# Mutating a minibinder against deoxyribose-phosphate aldolase

The target was a bacterial deoxyribose-phosphate aldolase.

Target sequence: MITTHDIAKMIDHSLLRPNLTTEQVREGLKLAKAYETVSVCVHPADVRLAVEILAGTEVKVTTVIGFPHGAHTTKVKVYEAEEAMADGAVELDMVINIGRLLSHDYAYVQEEIKALVDVAHAKHALVKVILENCYLDDNLIRKACELSEAAGADFVKTSTGFGTGGATIHDLQIMRASCSPKVQIKAAGGVRTLDAALDVRAAGASRFGATATKTILDECRQREQAGTLKEK

Starting minibinder sequence: DPEKAKEKAIKEYEKRLEKIVKNIREKYKGKEFEAREEASKLFQHRAYFRRVAPDIESEEELEKLLKEFEEKLEKALK

Modelled complex:
Amino acid sequence: MITTHDIAKMIDHSLLRPNLTTEQVREGLKLAKAYETVSVCVHPADVRLAVEILAGTEVKVTTVIGFPHGAHTTKVKVYEAEEAMADGAVELDMVINIGRLLSHDYAYVQEEIKALVDVAHAKHALVKVILENCYLDDNLIRKACELSEAAGADFVKTSTGFGTGGATIHDLQIMRASCSPKVQIKAAGGVRTLDAALDVRAAGASRFGATATKTILDECRQREQAGTLKEK
Amino acid sequence: DPEKAKEKAIKEYEKRLEKIVKNIREKYKGKEFEAREEASKLFQHRAYFRRVAPDIESEEELEKLLKEFEEKLEKALK
Repeated sequence: MITTHDIAKMIDHSLLRPNLTTEQVREGLKLAKAYETVSVCVHPADVRLAVEILAGTEVKVTTVIGFPHGAHTTKVKVYEAEEAMADGAVELDMVINIGRLLSHDYAYVQEEIKALVDVAHAKHALVKVILENCYLDDNLIRKACELSEAAGADFVKTSTGFGTGGATIHDLQIMRASCSPKVQIKAAGGVRTLDAALDVRAAGASRFGATATKTILDECRQREQAGTLKEK
Repeated sequence: DPEKAKEKAIKEYEKRLEKIVKNIREKYKGKEFEAREEASKLFQHRAYFRRVAPDIESEEELEKLLKEFEEKLEKALK
């Protein structure tokens, strides 16, 4: 039987809107702390603040690399990752080079992911590769998953949340089928309700990015107390 | 000497962290993802510790901070 804690430990609480003030970021960090999400995802410039506020808790700090377009050079993405880890980030959500993937430049894509994985794993940080599925057909989703696993990524993740679409069950099923169990799946974009969270969990995601954390977990607690919180 | 006390405290923290990471690797032998996921929690604490430790002026405050992090590290390991 699943619990509210089980769902909370799937949530990367997201603080990535570009127009958030520092005070709004601080309030979001306090919310993630109170609800005990597995992590909070912040912009690189907010990593130090997040580490400070979350000191003494189990809540991890995630940040984003080359976000949201994935268009930065590999050297710049690696530098951004190294700075973020020095500031205390321990999970890194890097956006794939979407244009190079669409161009079938698979060596470039795999080498870039590997470069990030190598520096992250040396520092005991996890890498999640954001595919931005809304721009990809099924074959490219499969290919991006294969390249990500070959490069050593810890997760493949559907979406930035800033593209033209988010997570779909169809895409999650492709991603789960395209990676061995060693690679985890993260859903992002559009997971705003408990039922949506349970759907992506049933499709094989072990993480999802969300801003609606309070709504999801309050409903989760109500169903748990009523004995109606069930896997799908 | 305050600067040498800080260096000694940082080295002791790093030594203890290395021991705990070794224990994590043994606990999760053959499970690289699980080991990394657990170790990542400790390296977040390390980043915070390294930021605050240089600003500490007294040996008493540094000892208090080290004990605080020690408790967090032990809790993370079970």

Nothing was measured experimentally; all structures and binding effects are computational predictions.

## 1. A39L+F43L

The starting design was the first template, meaning the best design so far. Its A39 and F43, both resting against target H124, became leucines. The predicted effect was weaker binding.

Both leucines still met H124, but binder R36 lost target A125, while binder H45 gained target G56 and T57. An aromatic ring may suit the histidine better than leucine does, although the mutations were not tested separately.

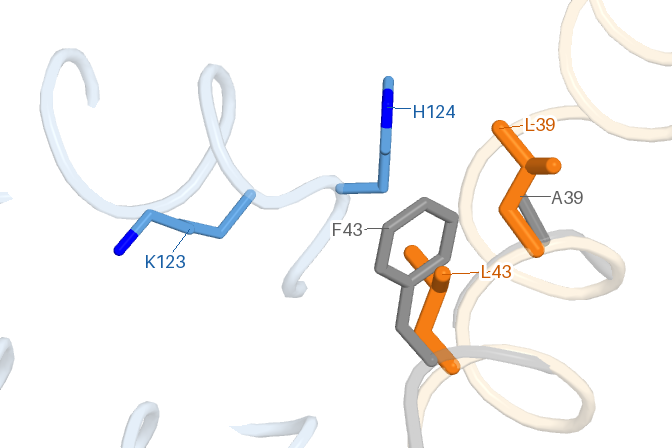
A39L+F43L beside target K123 and H124, with old side chains gray, new ones orange and target residues blue. Each close-up shows one of several predicted models, with close polar atoms joined by dashes; the text counts only contacts that most of the models share.

## 2. V21A+A47R

Binder V21 grazed target H124, and A47 lay at the edge of target A86, D87 and G88. For V21A+A47R, predicted affinity fell sharply relative to the template.

The model found no reliable binding mode. Arginine may have been too large for the space, or trimming the valine may have loosened the binder's fold.

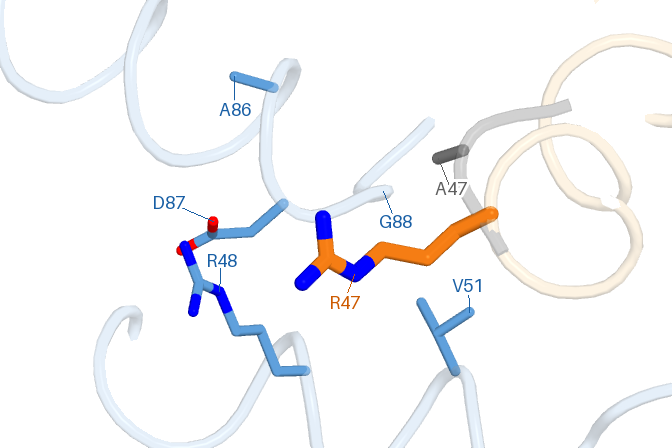
A47R beside target R48, V51, A86, D87 and G88.

## 3. R25E+K41L

Binder R25 only brushed target H124, whereas K41 formed a salt bridge with target E58 and lay against K60. For R25E+K41L, computed affinity improved, and this variant became the template.

E25 stayed peripheral. L41 packed against E58 and K60, and binder E37 gained a backbone hydrogen bond to that lysine. Removing a positive charge beside K60 plausibly outweighed the lost salt bridge, though R25E may have contributed.

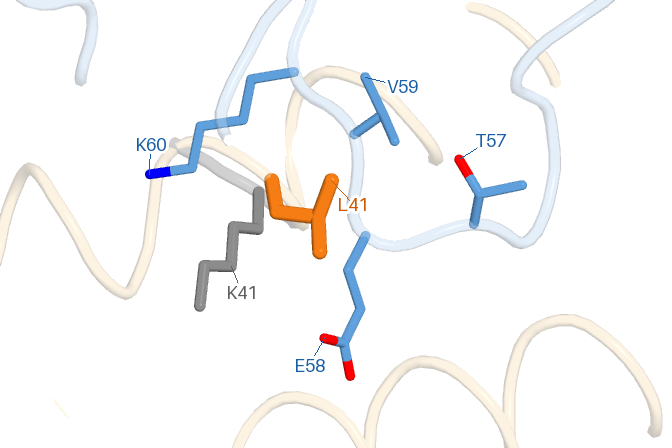
K41L beside target T57, E58, V59 and K60.

## 4. R50K+R51H

Binder R50 made no lasting target contact. R51 lay against target R48, despite their like charges, and hydrogen-bonded to the backbone of target D87. R50K+R51H was expected to weaken binding.

K50 stayed off the interface, while H51 hydrogen-bonded to target R48 and the A86 backbone. These reasonable contacts did not explain the loss, although binder Q44 also slipped off target V51.

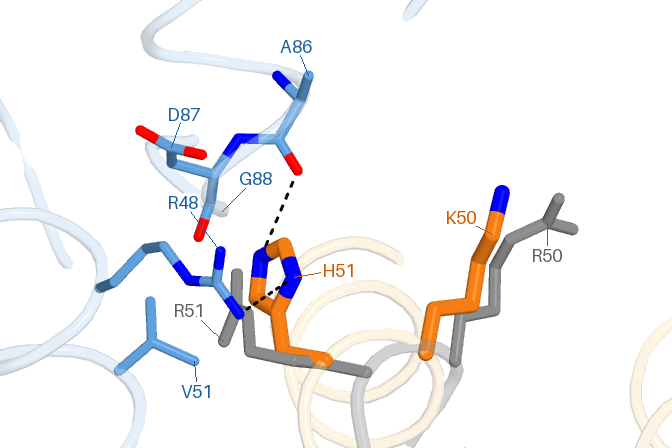
R50K+R51H with target R48, A86 and D87.

## 5. R51Q+K72G

This variant replaced binder R51, the partner of target R48 and D87, and binder K72, which rested on target G56. Modelled affinity dropped below the template's.

Q51 kept both partners without the charge repulsion, but G72 lost hold of the target. That lost contact, or glycine's tendency to destabilize helices, could account for the result, as could the shorter side chain at 51.

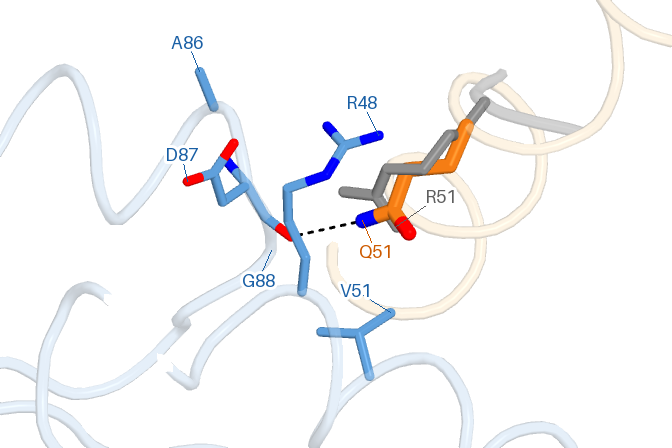
R51Q beside target R48 and D87.

## 6. E37L+R51W

Binder E37 formed a salt bridge with target R207 and a backbone hydrogen bond to K60; R51 engaged target R48 and D87. For E37L+R51W, predicted affinity declined steeply.

L37 kept the backbone bond and touched target L126, but the salt bridge was gone. W51 lay across R48 and D87, while binder Y48 lost target E52. The added hydrophobic surface apparently could not offset these losses.

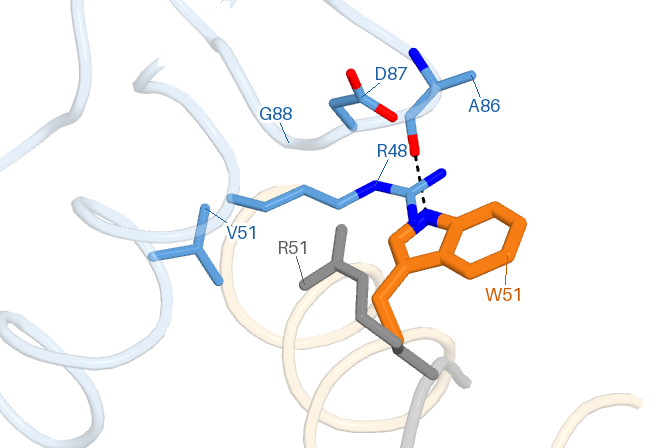
R51W beside target R48, A86 and D87.

## 7. A39Y+Y48K

Binder A39 now scarcely reached target H124, while Y48 covered V51, E52 and A55 on the target. The expected effect of A39Y+Y48K was much weaker binding.

The complex could not be modelled with confidence. Lysine probably made a poor substitute for a ring over this partly nonpolar patch, and tyrosine may have crowded H124.

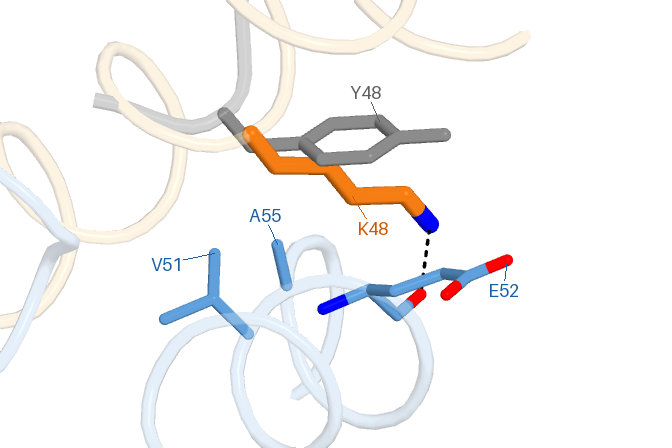
Y48K beside target V51, E52 and A55.

## 8. R36D+L41K

Binder R36 hydrogen-bonded to target H121, packed against H121, H124 and L126, and formed a salt bridge with D154. Binder L41 lay on target E58 and K60. With R36D+L41K, computed affinity fell far below the template's.

No dependable pose emerged. I suspect that a short, negative side chain facing D154 was costly, but the variant also reversed K41L.

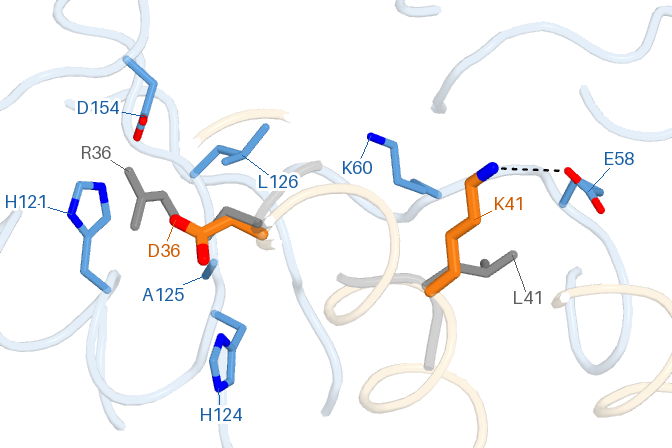
R36D+L41K with target E58, K60, H121, H124, L126 and D154.

## 9. F33S+S40V

Binder F33 nestled among target L126, D154, F155 and Q184, while S40 hydrogen-bonded to target K60 and touched V90. For F33S+S40V, predicted affinity declined severely.

The binder's placement became uncertain. Either mutation could have been responsible: serine cannot cover a phenyl ring's footprint, and valine has no hydroxyl to offer K60.

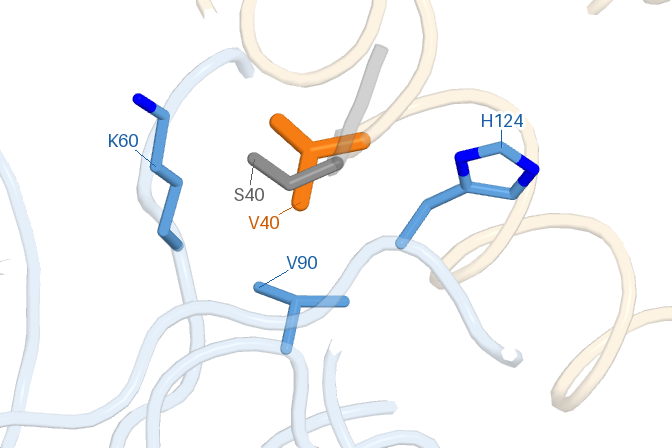
S40V beside target K60, V90 and H124.

## 10. A39I+A47T

Both binder alanines made only glancing contacts, A39 with target H124 and A47 with target A86 to G88. A39I+A47T was expected to strengthen binding, and both mutations entered the template.

I39 now packed against H124 and T47 against G88. Binder R36 and Q44 also regained target A125 and V90, respectively. Modestly larger side chains probably filled gaps that the alanines had left, though their individual shares were unresolved.

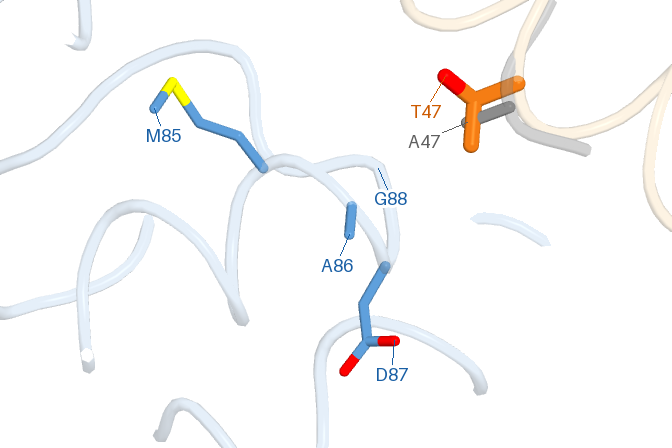
A47T beside target M85, A86, D87 and G88.

## 11. F43V+R51K

Binder F43 leaned on target H124, and R51 still held target R48 and the D87 backbone. For F43V+R51K, modelled affinity fell relative to the new template.

V43 still reached H124, but K51 lost the hydrogen bond and merely skimmed target R48 and A86. Positive charge alone did not seem to replace arginine's guanidinium group, and the missing ring at 43 may also have mattered.

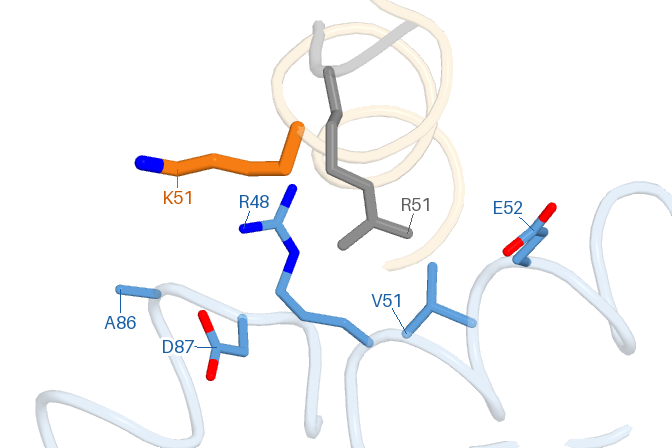
R51K beside target R48, A86 and D87.

## 12. R51E+K72S

Binder R51 contacted target R48 and D87, while K72 by now both touched target G56 and hydrogen-bonded to its backbone. For R51E+K72S, computed affinity declined.

Despite its complementary charge, E51 formed no salt bridge with R48 and hardly reached it, and S72 lost G56. Giving up the hydrogen bonds to the target backbone was a plausible cause.

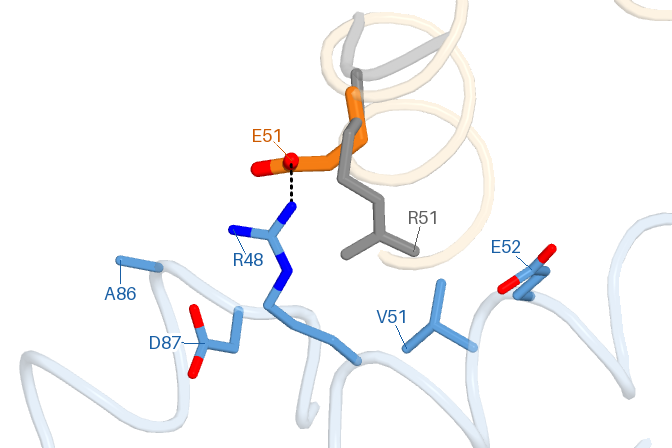
R51E beside target R48, E52 and D87.

## 13. R50K+F69Y

Binder R50 had no stable partner on the target, and F69 just brushed target G56. The predicted effect of R50K+F69Y was stronger binding, so this variant became the template.

K50 remained out of contact, and Y69 only grazed target A55 and G56. The contacts did not explain the gain.

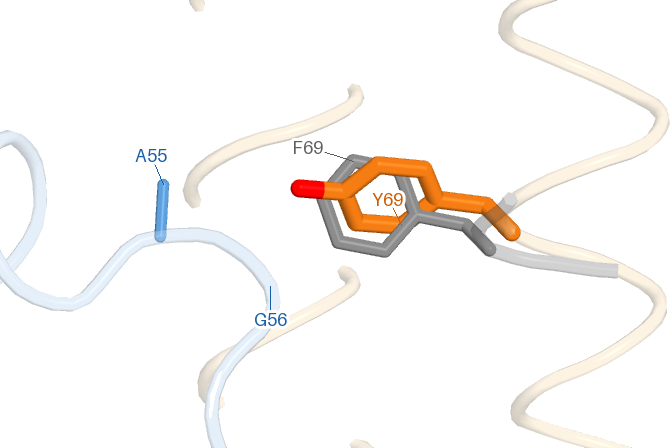
F69Y beside target A55 and G56.

## 14. L41K+Y69M

Binder L41 rested on target E58 and K60, with Y69 at the fringe of target A55 and G56. With L41K+Y69M, predicted affinity dropped below the template's.

K41 restored the E58 salt bridge, but binder E37 lost its backbone bond to K60, binder H45 lost G56, and M69 made no lasting contact. As in variant 3, the E37 bond went with leucine at 41, suggesting a preference for it, although both comparisons included a second mutation.

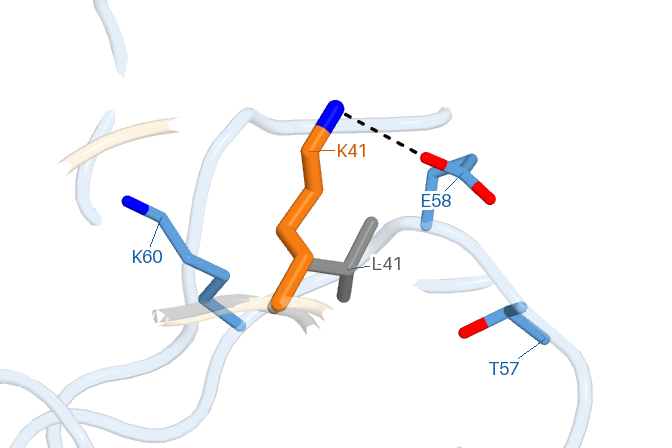
L41K beside target T57, E58 and K60.

## 15. N23L+Y48F

Binder N23 lay outside the interface, while Y48 sat on target V51, E52 and A55. For N23L+Y48F, computed affinity held about steady, and the template was kept.

L23 found no target partner, and F48 preserved the tyrosine's packing. The ring therefore seemed to matter more than its hydroxyl.

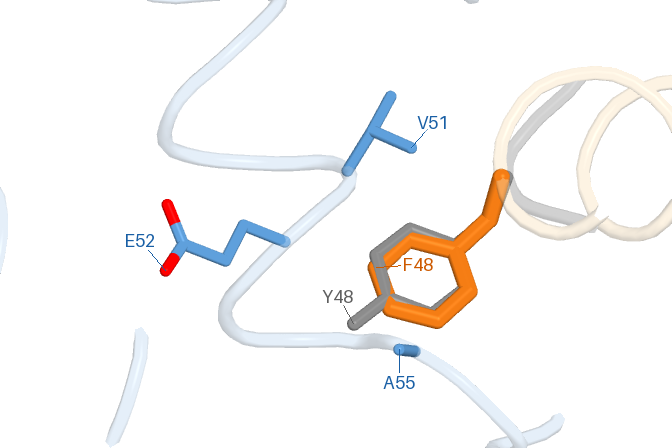
Y48F beside target V51, E52 and A55.

## 16. S40F+L41A

Binder S40 hydrogen-bonded to target K60 next to V90, and L41 covered target E58 and K60. S40F+L41A was expected to weaken binding greatly.

No trustworthy complex was obtained. Phenylalanine would remove the hydrogen bond and probably overfill the site, while alanine would give up leucine's packing.

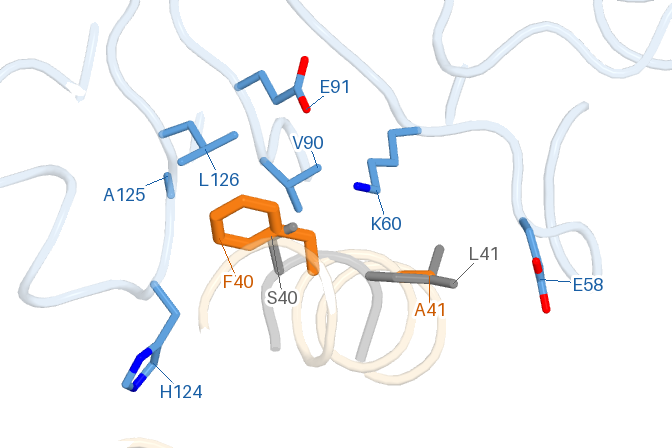
S40F+L41A with target E58, K60, V90 and H124.

## The final design and what the target wants

Variant 13 was the best overall, carrying R25E+A39I+K41L+A47T+R50K+F69Y. It was predicted to bind far better than the starting design, with a confidently modelled interface.

Final sequence: DPEKAKEKAIKEYEKRLEKIVKNIEEKYKGKEFEAREEISLLFQHRTYFKRVAPDIESEEELEKLLKEYEEKLEKALK

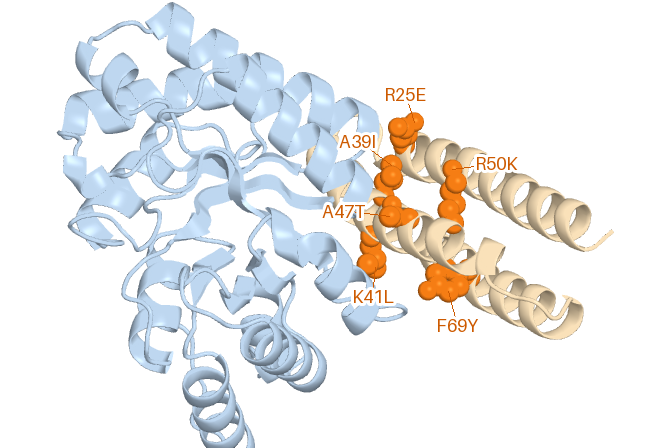
The whole final complex, with the target pale blue, the binder pale orange and mutated side chains as orange spheres.

The binder's second helix carried most of the interface. Since mutations came in pairs, the preferences at single positions are inferences. The predictions favored aromatic rings at binder 33, against target L126 and F155; at 43, against target H124; and at 48, over target V51 and A55. They also favored keeping the salt bridges from binder R36 to target D154 and from binder E37 to target R207.

Around target K60, the preferred binder residues were a small hydrogen-bonding serine at 40 and a leucine at 41. Exposed target backbone was best met by long polar side chains: binder Q44, never varied, at V59 and V61, binder R51 at D87, and binder K72 at G56. Moderate growth to isoleucine at binder 39 and threonine at 47 was favored as a pair.

The predictions disfavored variants that put very bulky residues at binder 39, 40 or 47, removed the aromatic anchors, broke either retained salt bridge, or replaced R51, however awkward its charge looked beside target R48.